Antibody mutations at the surface of a DUF3037 protein

A phenylalanine on a loop, with a helix-borne tryptophan nearby, marks this site on a DUF3037 family protein from Actinomycetes. The binder is an antibody Fv. All structures and binding effects described here come from prediction, not measurement.

Target: MSTLAYQYVVLRAVPRIEREEFVNIAVVLHCKESNYLALRSGPWRERVLALDPAADTGAIARSLEGVAQVCAPPDGHFASEMTTSERFGWLAAPRSVVVQPGPAHGGTTADPVAQLTALCSEYVDVPRDS

Starting design: VH: EVQLEESGPELVKPGASVKISCKASGYSITTALMNWLRQKPGQGLEWIGWVFKDKAKYNEKFKDKATLTADTSSSIVYMHLSSLTSDDNAVYFCTRFTLDDYFDYWGEGTLLTVSS VL: DILMTQTPLSLPVSLGDQASISCRSSQSLQYSKGIYFLEWYLQKPGQSPTLLIYKASNRFSGVPDRFSGSGSGTDFTLKISRVEAEDLGVYYCFQGLKLPGTFGAGTKLEVK

Modelled complex:
Amino acid sequence: MSTLAYQYVVLRAVPRIEREEFVNIAVVLHCKESNYLALRSGPWRERVLALDPAADTGAIARSLEGVAQVCAPPDGHFASEMTTSERFGWLAAPRSVVVQPGPAHGGTTADPVAQLTALCSEYVDVPRDS
Amino acid sequence: EVQLEESGPELVKPGASVKISCKASGYSITTALMNWLRQKPGQGLEWIGWVFKDKAKYNEKFKDKATLTADTSSSIVYMHLSSLTSDDNAVYFCTRFTLDDYFDYWGEGTLLTVSS
Amino acid sequence: DILMTQTPLSLPVSLGDQASISCRSSQSLQYSKGIYFLEWYLQKPGQSPTLLIYKASNRFSGVPDRFSGSGSGTDFTLKISRVEAEDLGVYYCFQGLKLPGTFGAGTKLEVK
């Protein structure tokens, strides 16, 4: 059984950048050895609106769509000329927009797809039994 | 706030080379693709290419004319234009291409004049 | 390369008129259902271009609601409901679906 090194960032919705308040909305995971780069989001709309009832959830959704496009760009797109390592670096770099990455973390896994699911559940879903 | 500050106007002789700079502030240049565009006098816009860290991609039309580099520590990107002729007379813009797939911030443009 | 064809190349108007600018691409700009990588930029005299519309129909932040974009596939339209003096300049459509990214030739919006 091979163990694969991975890295990830948690994506945050930041409805008002100047207030520095955020809600975790998705995870992006990269595994170089399997050439895996993917986004998984969880239910975020209600939590974002609870933080800021005036939040532009459409803008947040469009930003997540942009992240998904960088994870799996169409042929010939600006991002398709980059490796998964380069694209992860782009997605993980700090920036001042309504959807921002948190710190990069790493680990090892036998199954990057399952790992992404588990991380998204841990960071984005609201725990009920903890 | 995001700002892109281009180097000033250049007046050069035919056959020379020039290096135009674009200094970014208010964001990390590792979060977006820095692009260069050309606008000849009285004409439209042409995409030259982009640079991201140590990687660049070029419009085939410009692959033998332009070289794009980035210095992430100083937050400056450069475009080197070689073997200049009067055909290279233009304003050259740097602009940021973000994850939202558009050019949101632009430099003021660098006027290049190749005197014959 | 994807060819972008704008019509008209020159659009004389009276202030207060509606203006309509067409952009056609040589290939579909569809990325996914309902998502088209088509943008509109305005370049005022002596200035850098500024973004107006992205993904065919979304107004960029700060753009007045008199600007609207529409279209699908290969045919796209920018409309200005009531032209103001600050709207004068050259309008460009741009496709970012496939490299090289390409612009239309521009439409000069000018007073009659």

Numbering runs sequentially along each chain. Binder residues are labelled heavy or light, and the rest, including those two aromatics, F78 and W90, are the target's. Each mutant is built from and compared with the working design, the best so far.

1. Heavy T31 hydrogen-bonds through its backbone to W90, heavy F52 rests against M82 and W90, heavy K55 salt-bridges E86, and light Y54 hydrogen-bonds to R62. How does heavy T31H + heavy F52M + heavy K55N + light Y54P alter the predicted interaction? Result: It is diminished, and the mutant is dropped. No reliable pose emerges. Losing an aromatic ring and a charge pair may contribute, but no mutation is isolated.

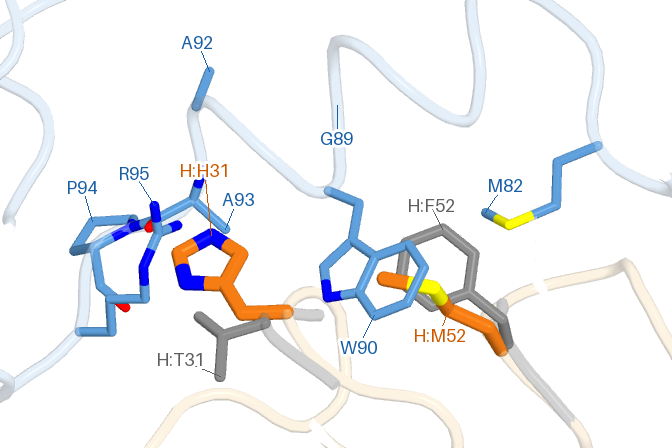
Heavy T31H and F52M overlaid on the earlier pose near M82, W90 and A93, with old side chains gray, new ones orange and target residues blue. Throughout, dashed lines are the polar contacts of just the one model drawn; a bond that most other predictions lack is treated as absent in the text.

2. Heavy A32 grazes W90, heavy W50 covers F78 and M82, heavy K57 salt-bridges E81, and heavy F97 touches F78. In the model, does heavy A32Y + W50L + K57F + F97Y tighten or loosen the complex? Result: It loosens it, and the mutations are discarded. The binder's placement is uncertain, perhaps because both the aromatic surroundings of F78 and the E81 charge pair are disturbed.

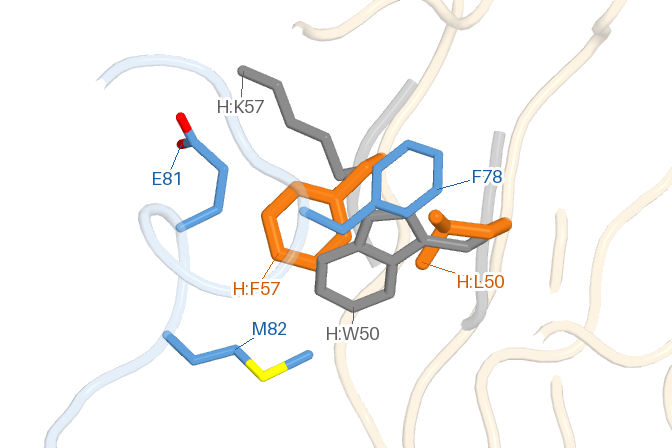
Heavy K57F and W50L beside F78, E81 and M82.

3. Heavy K55, in CDR-H2, pairs with E86, hydrogen-bonds to the E81 backbone and lies along M82. Does heavy K55H reduce predicted affinity? Result: Yes, affinity seems to decrease, so lysine stays. The mutant has no dependable pose. Histidine, shorter and mostly neutral, probably cannot match lysine's reach and charge at this acidic patch.

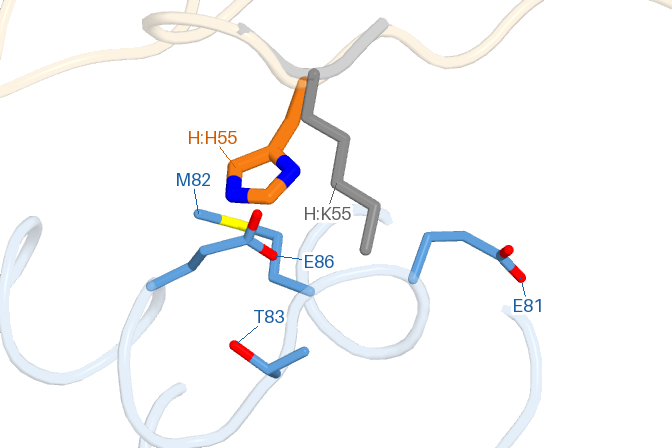
Heavy K55H overlaid on the earlier pose near E81, M82 and E86.

4. Heavy T31 meets W90 and A93, and heavy F97 meets F78. Light K55 skims R62 and Q69, and light G96 skims H77 and F78. How does heavy T31R + heavy F97M + light K55Q + light G96Y alter the modelled interaction? Result: It is diminished, and nothing is kept. The complex is poorly defined. Large side chains replacing threonine and glycine could crowd the interface.

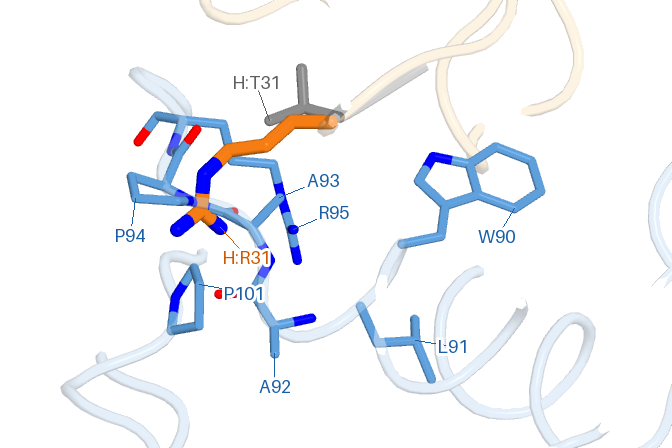
Heavy T31R overlaid on the earlier pose near W90, A93 and R95.

5. Heavy N35 brushes F78, heavy K55 pairs with E86, heavy L99 nestles against V70, W90 and L91, and heavy D100 brushes R62 and S63. Does heavy N35F + K55Y + L99F + D100T tighten or loosen the modelled complex? Result: It loosens it, and the working design stands. No convincing pose is found. Losing the lysine, as in mutant 3, could suffice, though the added bulk may also matter.

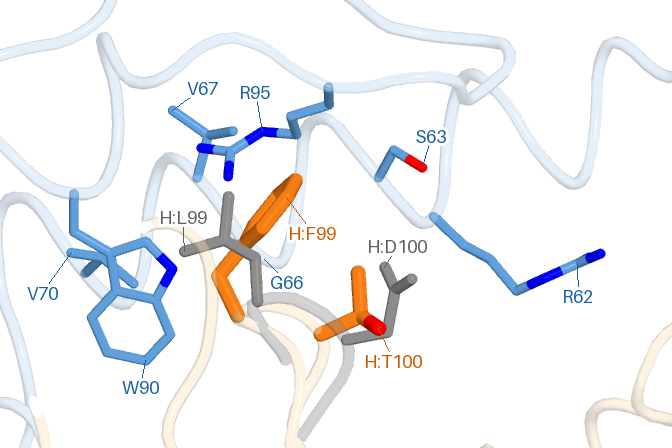
Heavy L99F and D100T near R62, S63, V70 and W90.

6. Heavy D101, in CDR-H3, hydrogen-bonds to H77. Does heavy D101L reduce predicted affinity? Result: No, affinity seems to increase greatly, and this becomes the working design. Leucine lies against Q69 and H77. Elsewhere, heavy F103 reaches F78, light Y54 leans on R62 and light K55 salt-bridges E65. Burying aspartate's charge probably costs more than its hydrogen bond repays.

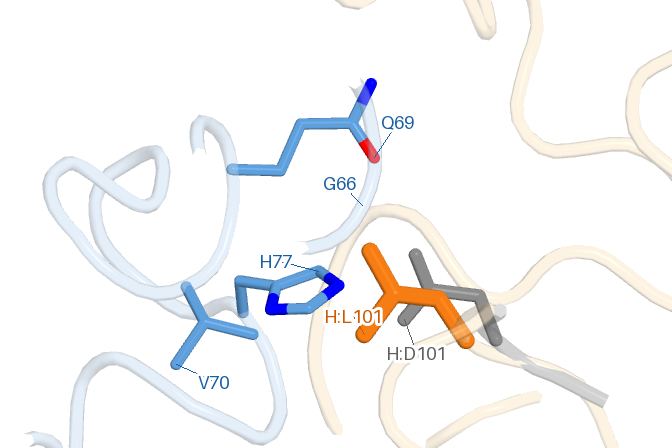
Heavy D101L beside Q69 and H77.

7. In CDR-H3, heavy F97 touches F78, while heavy L99 contacts V70, W90, L91 and R95. How does heavy F97W + L99V alter the predicted interaction? Result: It is sharply diminished, and the pair is set aside. The pose becomes unreliable. Enlarging one side chain while shrinking the other may spoil this loop's fit.

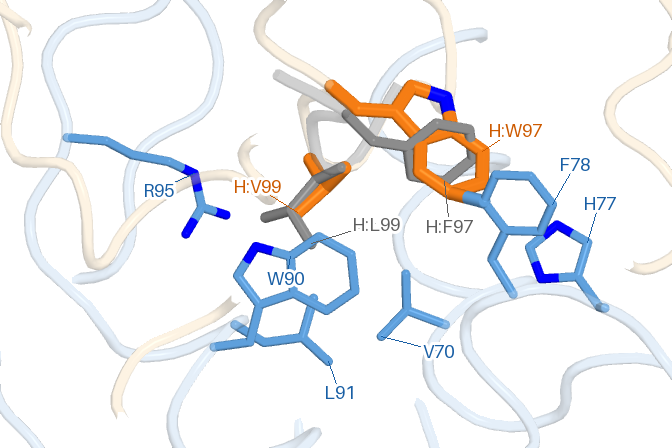
Heavy L99V and F97W near V70, F78, W90 and L91.

8. Heavy F52 rests against M82 and W90, and heavy F97 against F78. In the model, does heavy F52Y + F97W tighten or loosen the complex? Result: It loosens it greatly, and neither is kept. No trustworthy pose remains. The mutation shared with mutant 7 is a suspect, and tyrosine's hydroxyl is not tested separately.

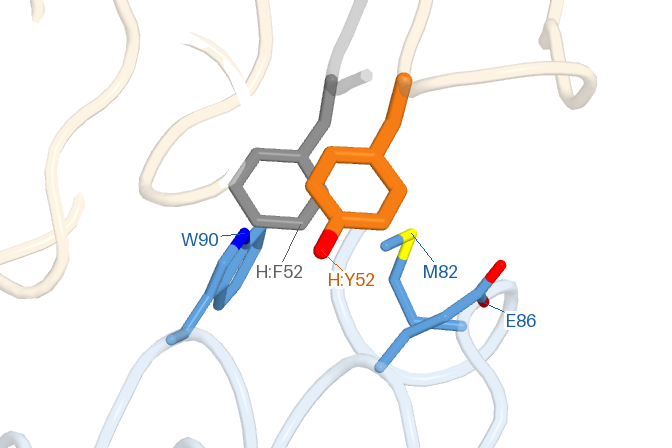
Heavy F52Y beside M82, E86 and W90.

9. Heavy T31 hydrogen-bonds to W90, and heavy L33 sits among F78, M82 and W90. Light L97 touches P74, and light K98 grazes D75, G76 and H77. Does heavy T31S + heavy L33Y + light L97M + light K98D reduce predicted affinity? Result: Yes, affinity seems to fall steeply, and the mutant is dropped. Its placement is uncertain. Tyrosine may overfill leucine's space, or the new aspartate may repel D75.

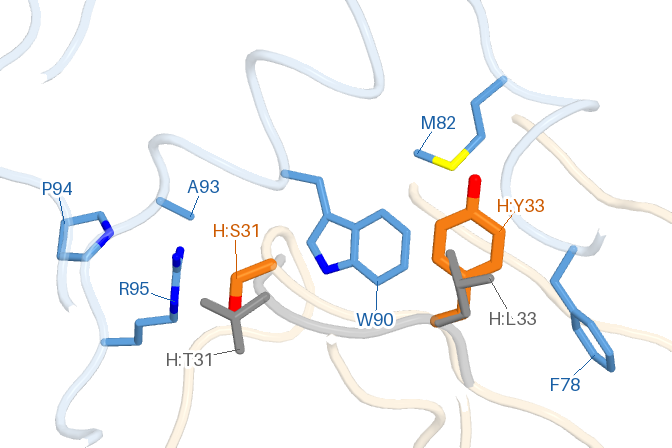
Heavy L33Y and T31S overlaid on the earlier pose near F78, M82 and W90.

10. Heavy F97 lies against F78. How does heavy F97W alone alter the modelled interaction? Result: It is strongly diminished, so phenylalanine stays. The binder finds no reliable position. The larger ring apparently does not fit with its present neighbours, which could also explain mutants 7 and 8.

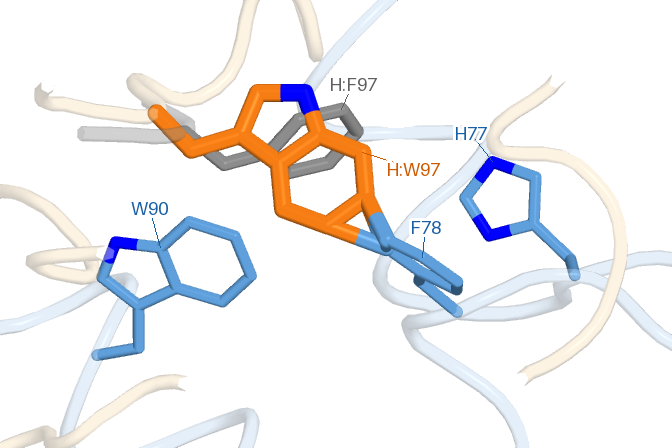
Heavy F97W beside H77, F78 and W90.

11. In CDR-H1, heavy S28 has no lasting target contact, and heavy T31 hydrogen-bonds through its backbone to W90. Does heavy S28T + T31S tighten or loosen the modelled complex? Result: It tightens it, and both join the working design. Heavy T28 touches P94 and hydrogen-bonds to its backbone, heavy S31 keeps the W90 bond, and heavy F97 now reaches W90. The added foothold plausibly helps, though neither mutation is isolated.

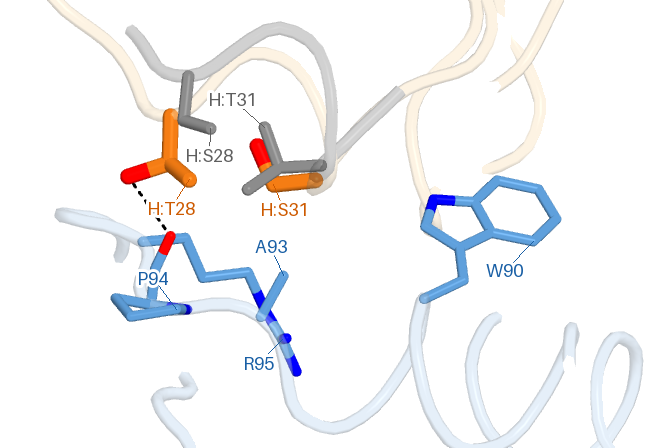
Heavy T31S and S28T near W90, A93 and P94.

12. Heavy F97 now contacts both F78 and W90. Does heavy F97W reduce predicted affinity in this setting? Result: Yes, affinity seems to decrease sharply, and the mutation is rejected. The pose is again doubtful, so the CDR-H1 changes alone do not appear to accommodate tryptophan.

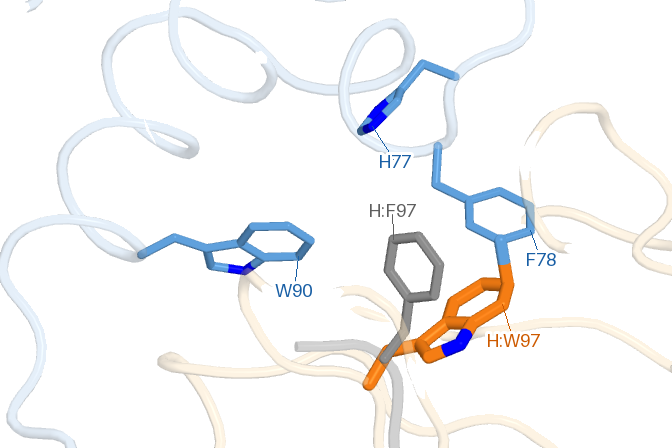
Heavy F97W with H77, F78 and W90.

13. Heavy F97 contacts F78 and W90, heavy L99 contacts V70, W90, L91 and R95, and heavy L101 contacts Q69 and H77. Heavy Y102 has no stable target partner. How does heavy F97W + L99V + L101N + Y102R alter the predicted interaction? Result: It is greatly enhanced, and all four enter the working design. Heavy W97 lies against F78 and W90, heavy V99 trades V70 for V67, and heavy N101 hydrogen-bonds to Q69. Heavy R102 makes no lasting contact. Heavy F52 gains E86, while heavy W47 and F103 leave F78 and heavy T28 loses its hydrogen bond. A reshaped CDR-H3 may make room for tryptophan, but the contacts do not reveal which partners allow it.

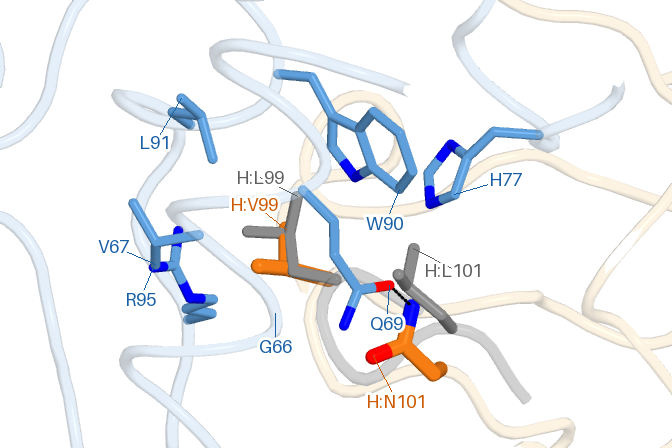
Heavy L99V and L101N near V67, Q69, W90 and L91.

14. Light I35, in CDR-L1, touches E65. In the model, does light I35T tighten or loosen the complex? Result: Neither; it is about unchanged, and isoleucine stays. Threonine hydrogen-bonds to E65, apparently an even trade for the nonpolar contact.

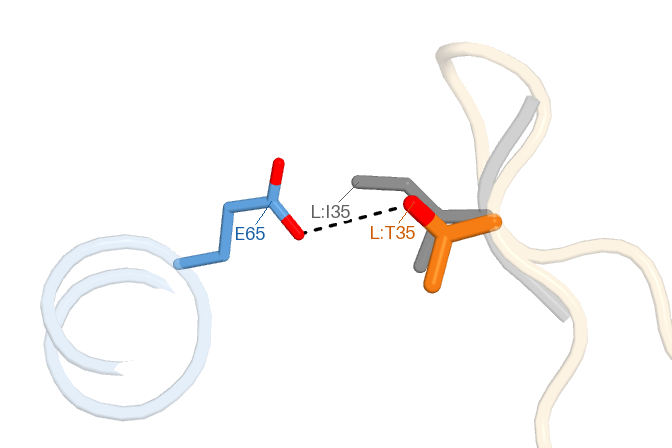
Light I35T beside E65.

15. Heavy S31 meets W90 and A93, heavy W97 meets F78 and W90, heavy N101 hydrogen-bonds to Q69, and light K55 hydrogen-bonds to the R62 backbone. Does heavy S31M + heavy W97F + heavy N101H + light K55Y reduce predicted affinity? Result: Yes, affinity seems to decrease, and the working design stands. Heavy M31 keeps the W90 bond and touches R95, heavy F97 retains both aromatic partners, and light Y55 rests on R62 and hydrogen-bonds to Q69. Heavy H101 only grazes V97, and heavy V99 loses L91. A less snug CDR-H3 may be responsible, though no mutation is isolated.

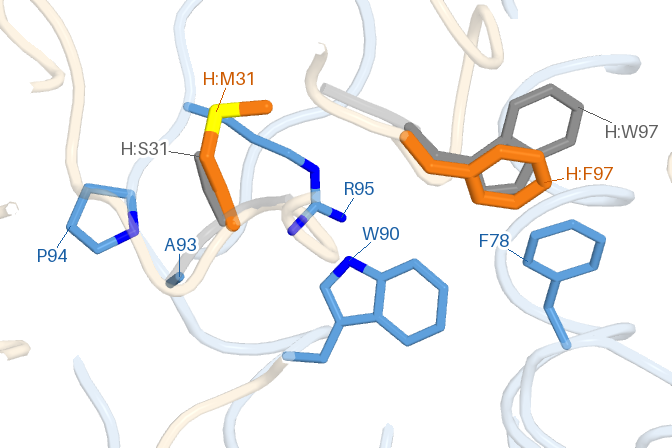
Heavy S31M and W97F near F78, W90, A93 and R95.

The best design overall is mutant 13, predicted to bind far better than the start, with a confidently modelled interface. It carries heavy S28T + T31S + F97W + L99V + D101N + Y102R.

Final design: VH: EVQLEESGPELVKPGASVKISCKASGYTITSALMNWLRQKPGQGLEWIGWVFKDKAKYNEKFKDKATLTADTSSSIVYMHLSSLTSDDNAVYFCTRWTVDNRFDYWGEGTLLTVSS VL: DILMTQTPLSLPVSLGDQASISCRSSQSLQYSKGIYFLEWYLQKPGQSPTLLIYKASNRFSGVPDRFSGSGSGTDFTLKISRVEAEDLGVYYCFQGLKLPGTFGAGTKLEVK

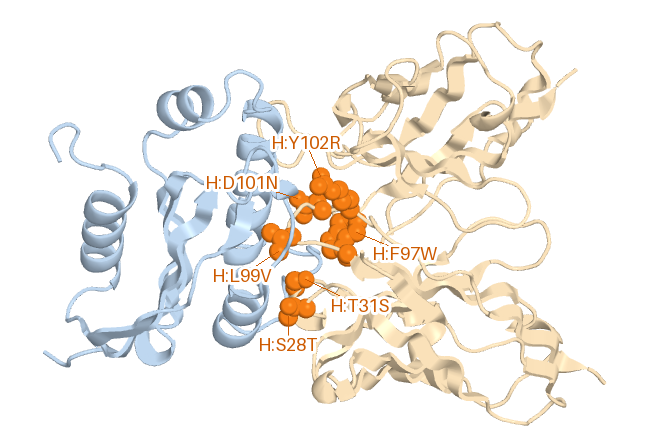
The final complex, with the target pale blue, the binder pale orange and side chains that differ from the start as orange spheres.

The predictions favor a nonpolar core around target F78, M82 and W90, formed by leucine at heavy 33, aromatics at heavy 50, 52 and 97, and an aliphatic residue at heavy 99. At the rim, they favor lysine at heavy 55 for E86, with heavy K57 pairing with E81, and an uncharged leucine or asparagine at heavy 101 that reaches Q69. Small hydroxyl residues suit heavy 28 and 31, near P94 and W90, while light 35 accepts isoleucine or threonine beside E65. They argue against aspartate at heavy 101, giving up the heavy 55 lysine, and introducing tryptophan at heavy 97 without the accompanying CDR-H3 changes.